A tyrosine stood among leucine and methionine side chains on one helix of the target, a YecA family protein from Nitrincola, forming a nonpolar patch bordered by acidic residues. A helical minibinder of 77 residues was modelled against it. All structures and changes in binding described here were computed, not measured in a laboratory.

Target sequence: MTAEKTLPDLPDFDAIADLMISEGVLTLSPAELHGLMAGQLSAGARFDTDTLLRVLCELMNVDQLVQDEGKLLFASLYHITLAQLLDEDLGFRLLLPDDEQEISQRVDALSSWCSGFLAGFGMYLGEQPMSDALKEGLQDFAEIAQVSTDPDELDDEDESGLLELQEYVRMAALYIFAECNPDVDPDPADKRKQLH

Starting binder: SFRERIRGMSVEEAFEELERMVREGPPPSFEEADEFLRQIYRKNADPEAREEQQRLTARALEIYLDSRREEIRRLLR

The predicted pose of the binder on its target:
Amino acid sequence: MTAEKTLPDLPDFDAIADLMISEGVLTLSPAELHGLMAGQLSAGARFDTDTLLRVLCELMNVDQLVQDEGKLLFASLYHITLAQLLDEDLGFRLLLPDDEQEISQRVDALSSWCSGFLAGFGMYLGEQPMSDALKEGLQDFAEIAQVSTDPDELDDEDESGLLELQEYVRMAALYIFAECNPDVDPDPADKRKQLH
Amino acid sequence: SFRERIRGMSVEEAFEELERMVREGPPPSFEEADEFLRQIYRKNADPEAREEQQRLTARALEIYLDSRREEIRRLLR
Repeated sequence: MTAEKTLPDLPDFDAIADLMISEGVLTLSPAELHGLMAGQLSAGARFDTDTLLRVLCELMNVDQLVQDEGKLLFASLYHITLAQLLDEDLGFRLLLPDDEQEISQRVDALSSWCSGFLAGFGMYLGEQPMSDALKEGLQDFAEIAQVSTDPDELDDEDESGLLELQEYVRMAALYIFAECNPDVDPDPADKRKQLH
Repeated sequence: SFRERIRGMSVEEAFEELERMVREGPPPSFEEADEFLRQIYRKNADPEAREEQQRLTARALEIYLDSRREEIRRLLR
């Protein structure tokens, strides 16, 4: 295993959560933010530096990002998400709470992730033809986005079901990305400077 | 300029320099961080090979999703 072939890990869920709180972002979770980014990228969105900063501020509903550490982590989230969606070995991972957290919190996070994905996908979806599988995947995300659970009614079988659901969502997001991004475009920041 | 310097780095050099800045300071500006990240995750693969890869990936995942969809929907009940 070499460093050149290692797919990067997403930033830490709790680190992003803490930075979002410190920037005054209280109504958006890291899972929802990651879903939004994944949805935007899957619909074909690509952002140069100035646009990326504006989009991050818009998604989080703030006028600006103040913390230097936050700027790095949010920019990292975008670039790592795109790199993971493009990974030949299907290395895309959902940004969700640790598996040791309460199952109800993890279900809520997955629901928020799917809700974010739909919103982000819708922001940039043009008049693309959609396969039946793509439509079914989006419909499944809509259903998952409406799931709510009573934490007092969850058991071990629900843990297994959650893990299966997480894997399905992960693969569906990869499918939607691949279906909608058949042509790999250069980074928009480099479009005018493709001479090397 | 910092862009020219960063774009002249290998992937490994850019990663190591960004990590050093995070550890030792001064912290990178948003523009510096973004430029490092673009350099670190730049795509070097042949465009035609990547287009074919995306098609094959979509087909494989479509088959997977079709095989799992009914069971997943039962879990949502």

That tyrosine was Y168. In the starting model, the binder's fourth helix ran across it and over target M171 and Y175, while the third helix lay against a separate surface around target T49 and H79. Each candidate was made from the working design, the best ranked up to that point, and compared with it.

With R69->N, the binder was predicted to hold the target less tightly. On the fourth helix, arginine had formed a salt bridge with target D140, whereas the short, neutral asparagine only grazed target E136 and Y168. Losing the charge pair was a plausible cost, although the whole pose also moved. The starting sequence remained the working design.

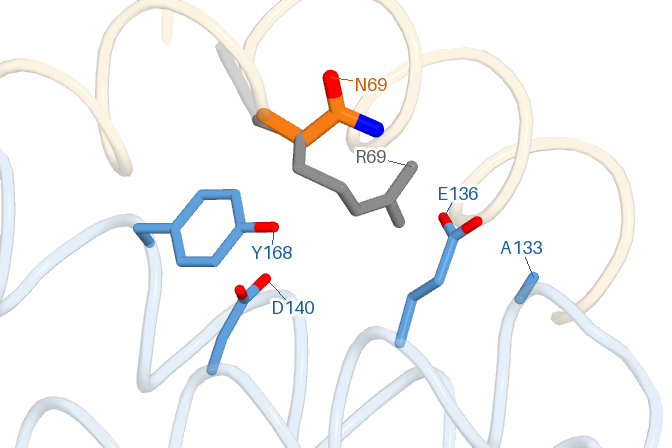
R69->N beside target E136, D140 and Y168, with the old side chain in gray, the new one in orange and target residues in blue. Each close-up shows one of several predicted models, with close polar atoms joined by dashes; the description keeps to bonds found in a majority of the models.

P26->R + Q53->R greatly improved predicted affinity. Binder position 26, in a loop, had no lasting contact before or after. On the fourth helix, Q53 had rested against target E88, and arginine made this a salt bridge. The binder also settled differently: its F30 left target T49 and L52 for E167, its D34 paired with target R170, and its L37 met target L90. The gain could not be assigned to either mutation alone, and both entered the working design.

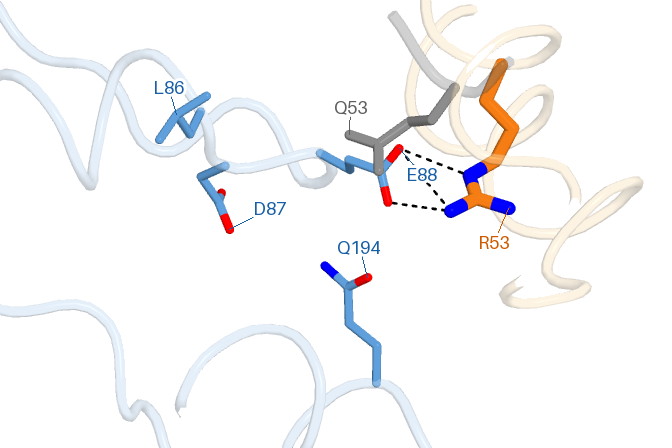
Q53->R near target L86, D87 and E88.

For T57->V, the computed verdict was better. Threonine at this fourth-helix position had made no consistent contact, and valine just reached target A178, against which binder A58 now packed as well. Exchanging a hydroxyl for a methyl probably suited the nonpolar surroundings, even though binder R68 lost its salt bridge to target E164 and binder R69 its hydrogen bond to target Y168. The mutation was carried forward.

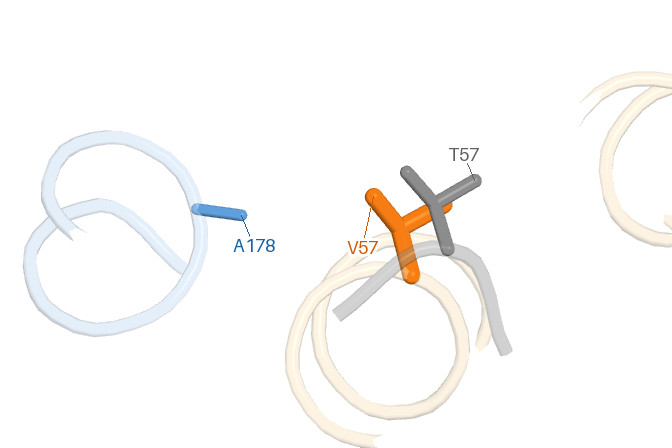
T57->V next to target A178.

Bearing A58->W, the binder was expected to bind far less strongly. Alanine had fitted against target Y175 and A178. Tryptophan hydrogen-bonded to Y175 and reached target E179, but gave up A178, and binder R38 lost its hold on target D89. The large ring may have disturbed a close fit between helices, costing more than a hydrogen bond could repay. Alanine was kept.

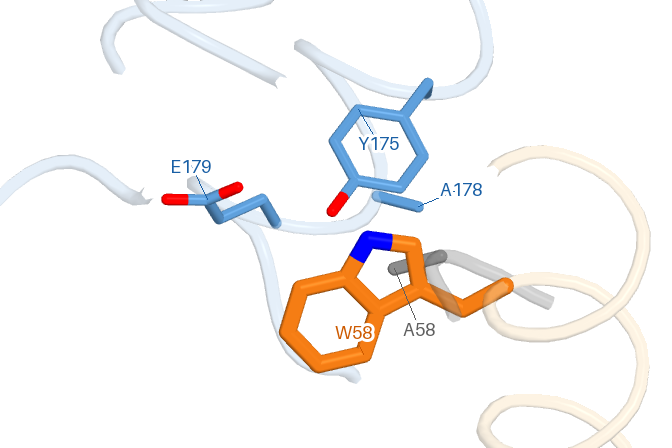
A58->W among target Y175, A178 and E179.

With D34->W, the modelled binder appeared to bind much less tightly. This third-helix aspartate had lain against target L90, close to the positive charge of target R170. The candidate could not be placed reliably on the target, so its contacts were unknown. Added bulk and lost charge were both possible causes, and the mutation was dropped.

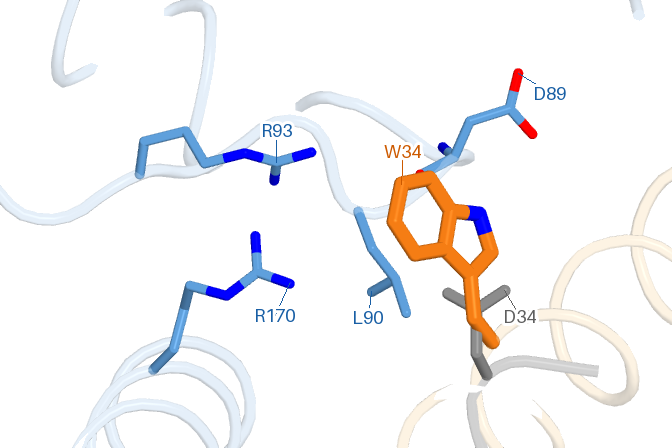
D34->W with target D89, L90, R93 and R170.

R53->G + L61->W sharply weakened predicted affinity. Binder R53 had paired with target E88, and L61, midway along the fourth helix, had nestled among target M171, L174 and Y175. No trustworthy arrangement of the complex emerged. Glycine removed a charge and may have loosened the helix, while tryptophan may have overfilled the leucine's space. Their effects could not be separated, and neither was retained.

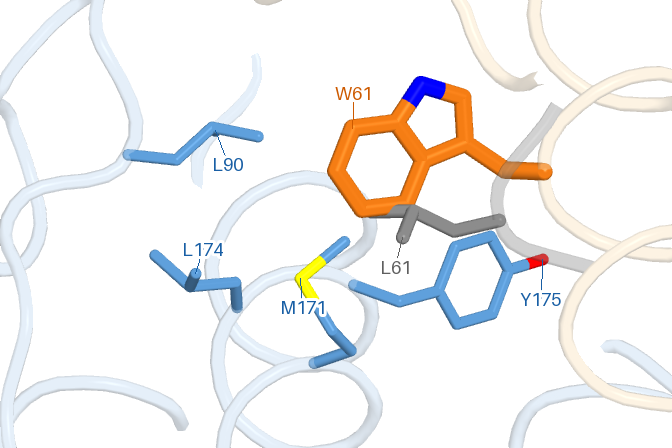
L61->W among target L90, M171, L174 and Y175.

For E51->D + Q54->M, the prediction was essentially no difference. Both lay early in the fourth helix. Binder E51 had touched target P182 near the like charge of D183, and the shorter aspartate only skimmed them. Methionine extended the contact of position 54 from target P182 to F177 and A178. Broader nonpolar packing brought no net benefit in this combination, so the working design stood.

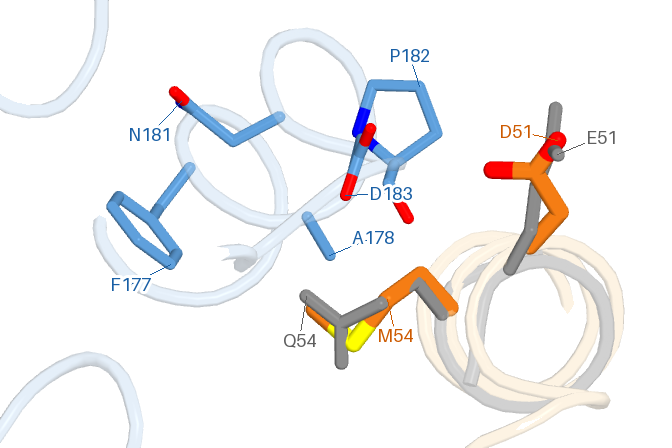
E51->D + Q54->M beside target F177, A178, P182 and D183.

Carrying R69->A, the binder was predicted to bind far less strongly. In the working design, arginine formed salt bridges with target E136 and D140, while alanine managed only a faint contact with target Y168. Farther along the helix, binder R73 lost target E143 and binder L76 lost target V147. As with asparagine, the result suggested that this acidic patch called for a long, positive side chain. Arginine stayed.

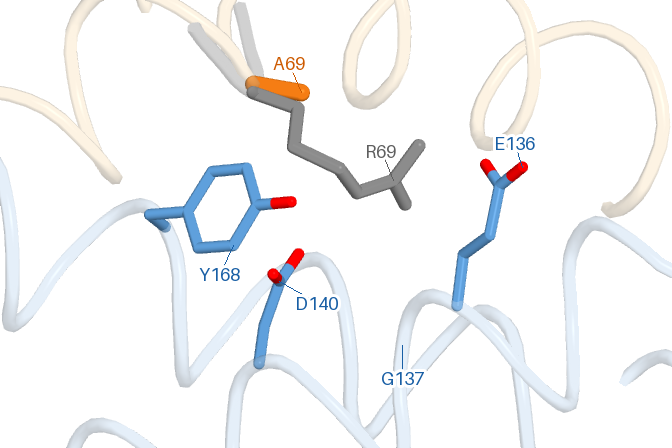
R69->A opposite target E136, D140 and Y168.

With L75->I, the modelled binder appeared to bind about as tightly as before. Near the binder's C terminus, leucine had touched target G161. Isoleucine also reached target E164 and L165, while binder R69 lost some packing against target E136. This peripheral position seemed to accept either isomer, and leucine was left in place.

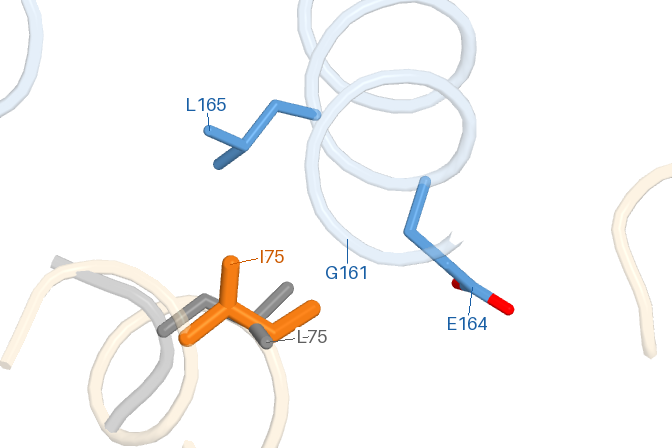
L75->I near target G161, E164 and L165.

L61->D + R69->Y greatly reduced the expected affinity. Binder L61 had covered target M171, L174 and Y175, and binder R69 had paired with target E136 and D140. The candidate's placement was too uncertain for new contacts to be read. A carboxylate facing a nonpolar surface could have been costly, as could the removal of a positive charge from an acidic one. The pair was set aside.

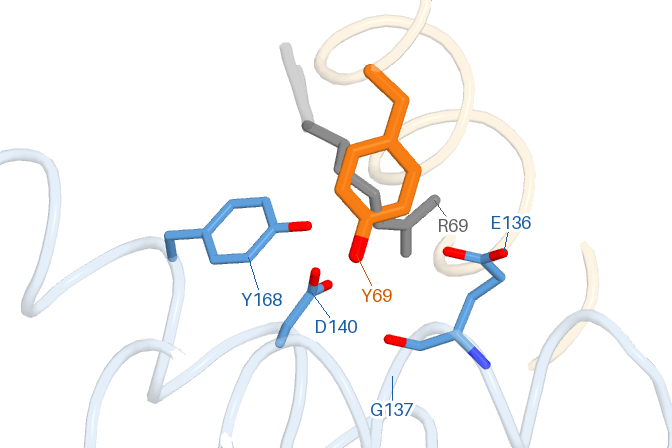
R69->Y, with the candidate laid onto the earlier design's pose, near target E136, D140 and Y168.

For L65->F, the computed verdict was far worse. Leucine had occupied the centre of the fourth helix's contact face, enclosed by target Y168, M171, A172 and Y175. With phenylalanine there was no dependable model of the complex. Because both side chains are hydrophobic, the likelier problem was the size and flat shape of the ring. Leucine was retained.

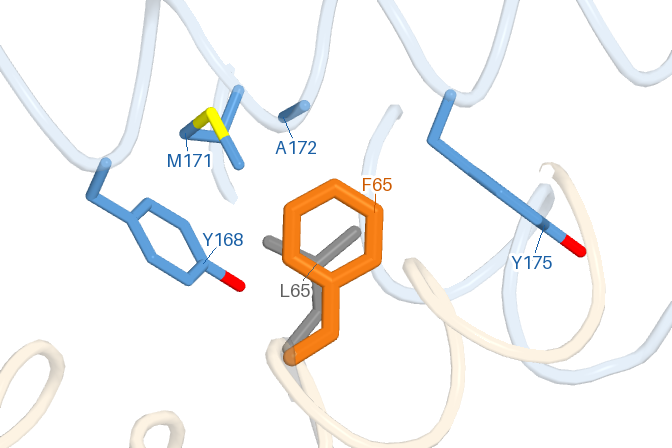
L65->F among target Y168, M171, A172 and Y175.

Bearing R53->Q, which restored the starting residue, the binder was predicted to bind more strongly. Glutamine scarcely reached target E88, but binder R50, a helical turn away, took over the salt bridge, and binder F30 gained contact with target L163. Arginine at 53 was therefore dispensable in this background, perhaps because its neighbour could serve the same carboxylate. This candidate became the working design, still carrying R26 and V57.

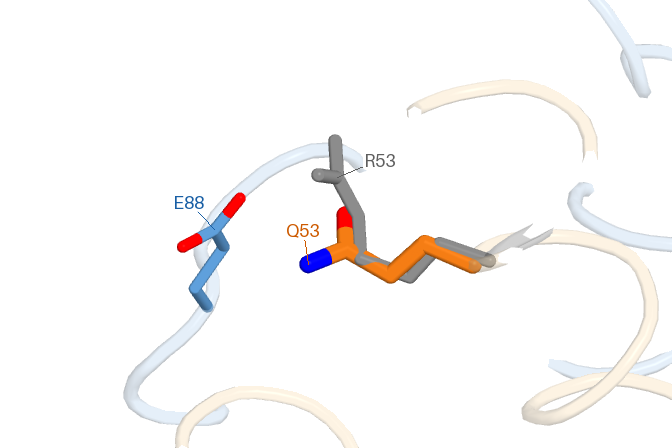
R53->Q beside target E88.

With Q54->N, the binder appeared in the prediction to bind less tightly. Asparagine kept the glutamine's contact with target P182 and added hydrogen bonds to the backbone of N181 and P182 in that loop. Meanwhile binder F30 parted from target L163 and E164. Satisfying the shorter amide may have drawn the binder away from useful packing elsewhere, and glutamine was kept.

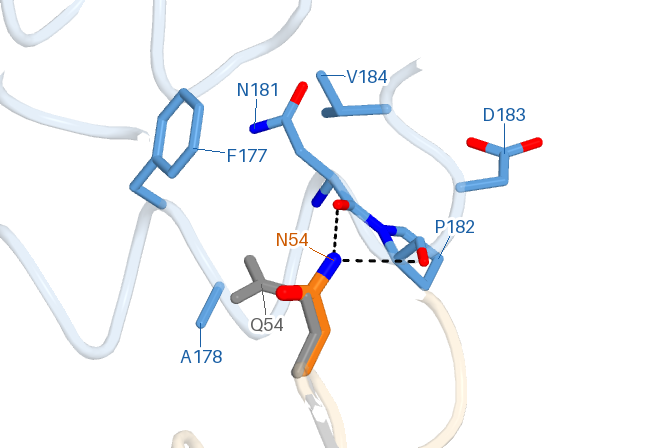
Q54->N near target A178, N181, P182 and D183.

R68->F markedly weakened computed affinity. On the fourth helix, arginine had lain against target Y168, which phenylalanine hardly touched. Binder R38 lost its packing on target L90, binder L76 lost target V147, and binder D34 came near the like charge of target E167. An aromatic ring was apparently no substitute for a long cation beside a tyrosine with acidic neighbours. The mutation was not adopted.

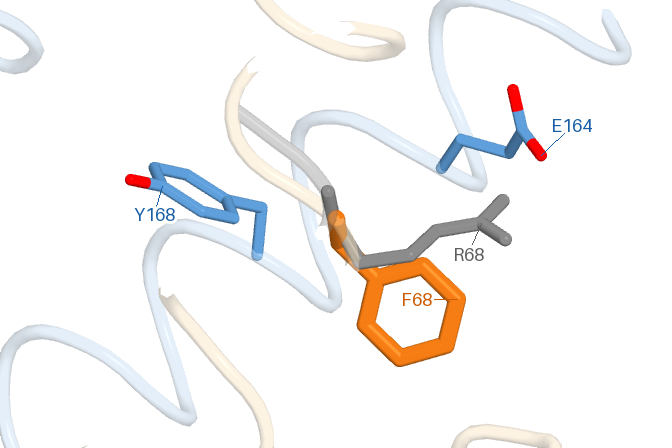
R68->F beside target E164 and Y168.

For R69->Y, this time alone, the predicted outcome was far worse. Arginine had bridged to target E136 and D140 and hydrogen-bonded to target Y168, whereas the tyrosine candidate found no well-defined position on the target. Small, polar and aromatic replacements had now all ranked below arginine, which pointed to its charge and reach. The working design was unchanged.

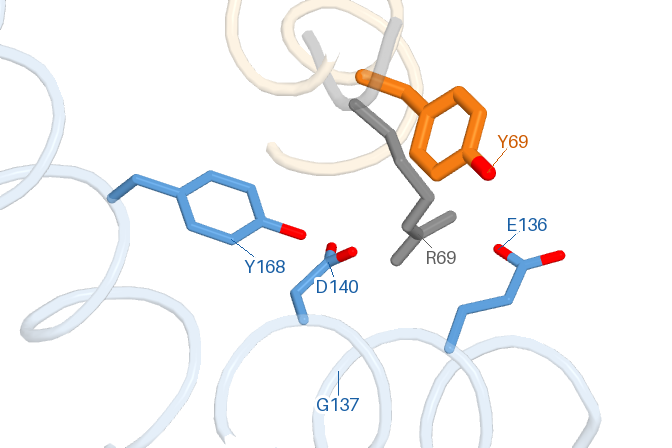
R69->Y with target E136, G137, D140 and Y168.

Carrying E62->R + L65->F, the binder was expected to bind much less strongly. Position 62, a turn before L65, kept target A133 but lost Y175. Phenylalanine kept target Y168 and A172 but lost M171 and Y175. Since L65->F had been very damaging alone, it could account for the result. E62->R did not rescue it, and its own effect remained unknown. Neither was carried forward.

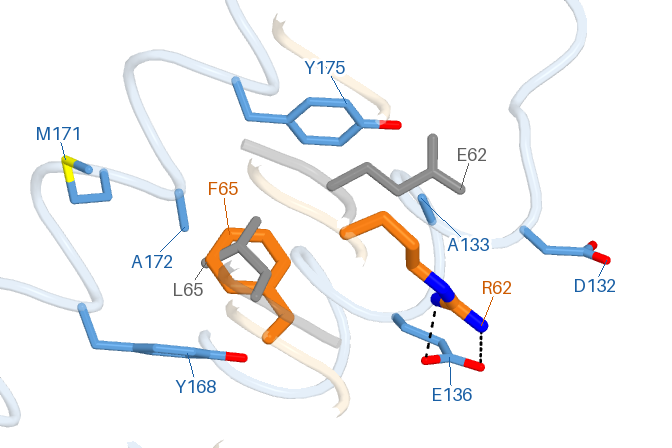
E62->R + L65->F facing target A133, Y168, M171, A172 and Y175.

With R68->K, the modelled binder appeared to bind far less tightly. Lysine preserved both the positive charge and the contact with target Y168, although binder F30 slipped from target L163 and binder R38 from target L90. The contacts did not fully explain so large a drop. Together with the phenylalanine result, it suggested a need for arginine's guanidinium group, which is both flat and charged. Arginine remained.

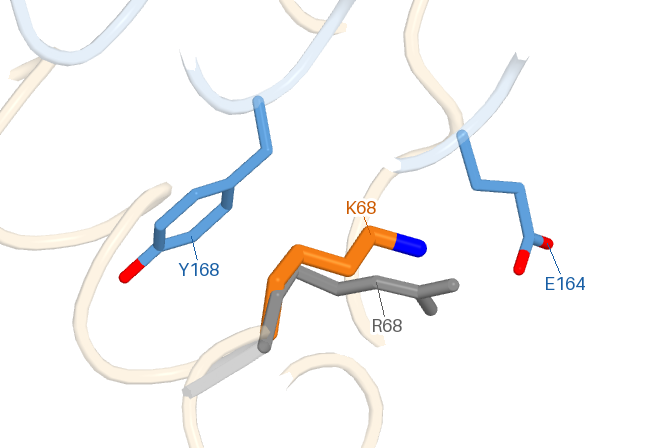
R68->K next to target E164 and Y168.

L76->Y lowered predicted affinity. At the end of the fourth helix, leucine had sat among target E143, I144, V147 and L165. Tyrosine gained a hydrogen bond to target D140 but abandoned V147, while binder R68 came off target Y168 and binder F30 off target L163 and E164. The new polar contact probably did not make up for the disturbed packing, and leucine was kept.

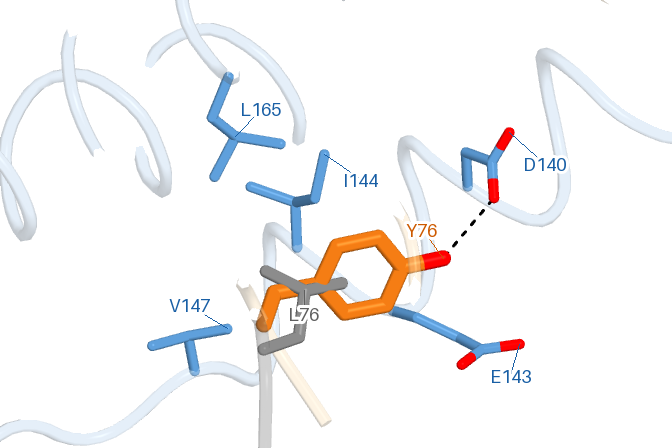
L76->Y among target D140, E143, I144, V147 and L165.

The best design overall was the candidate produced by R53->Q. It differed from the start only by P26->R + T57->V, yet ranked far above it and had a confidently predicted interface. T57->V had helped as a single mutation. P26->R was never examined alone, and no direct contact explained any part it played.

Final binder: SFRERIRGMSVEEAFEELERMVREGRPPSFEEADEFLRQIYRKNADPEAREEQQRLVARALEIYLDSRREEIRRLLR

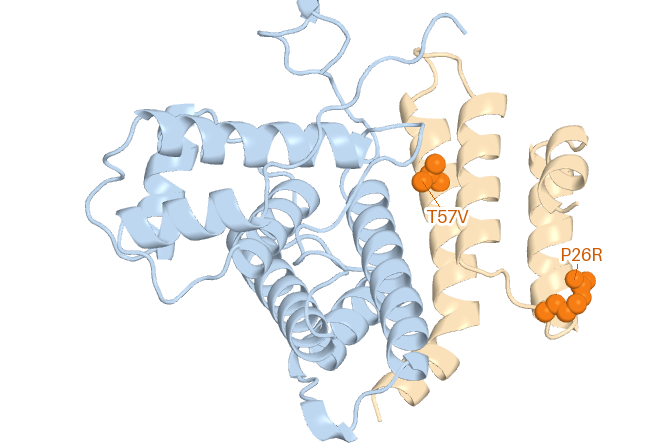
The whole final complex, with the target in pale blue, the binder in pale orange and the changed side chains, R26 and V57, as orange spheres.

The predictions favored a binder that laid compact nonpolar side chains along the target helix bearing Y168, M171 and Y175. Binder L61 and L65 formed the centre of that strip, with V57 and a small A58 near target A178, and I72 and L76 toward target L165. Beside the strip, they favored arginine at binder position 68, against target Y168, and at 69, where it joined binder R73 in pairing with target E136 and D140. The third helix supplied a further foothold, with binder F30 on target L163, E164 and E167, and binder D34, L37 and R38 around target L90.

The margins were more forgiving, accepting isoleucine at binder position 75 and the E51->D + Q54->M pair, though not asparagine at 54. The predictions argued against large aromatic rings at binder positions 34, 58, 65 and 76, and against replacing R68 or R69, even with lysine in the case of R68. Bulk or negative charge at 61 was also suspect, although each was seen only in combination. On this surface, they favored preserving close packing and arginine contacts over adding hydrogen bonds at their expense.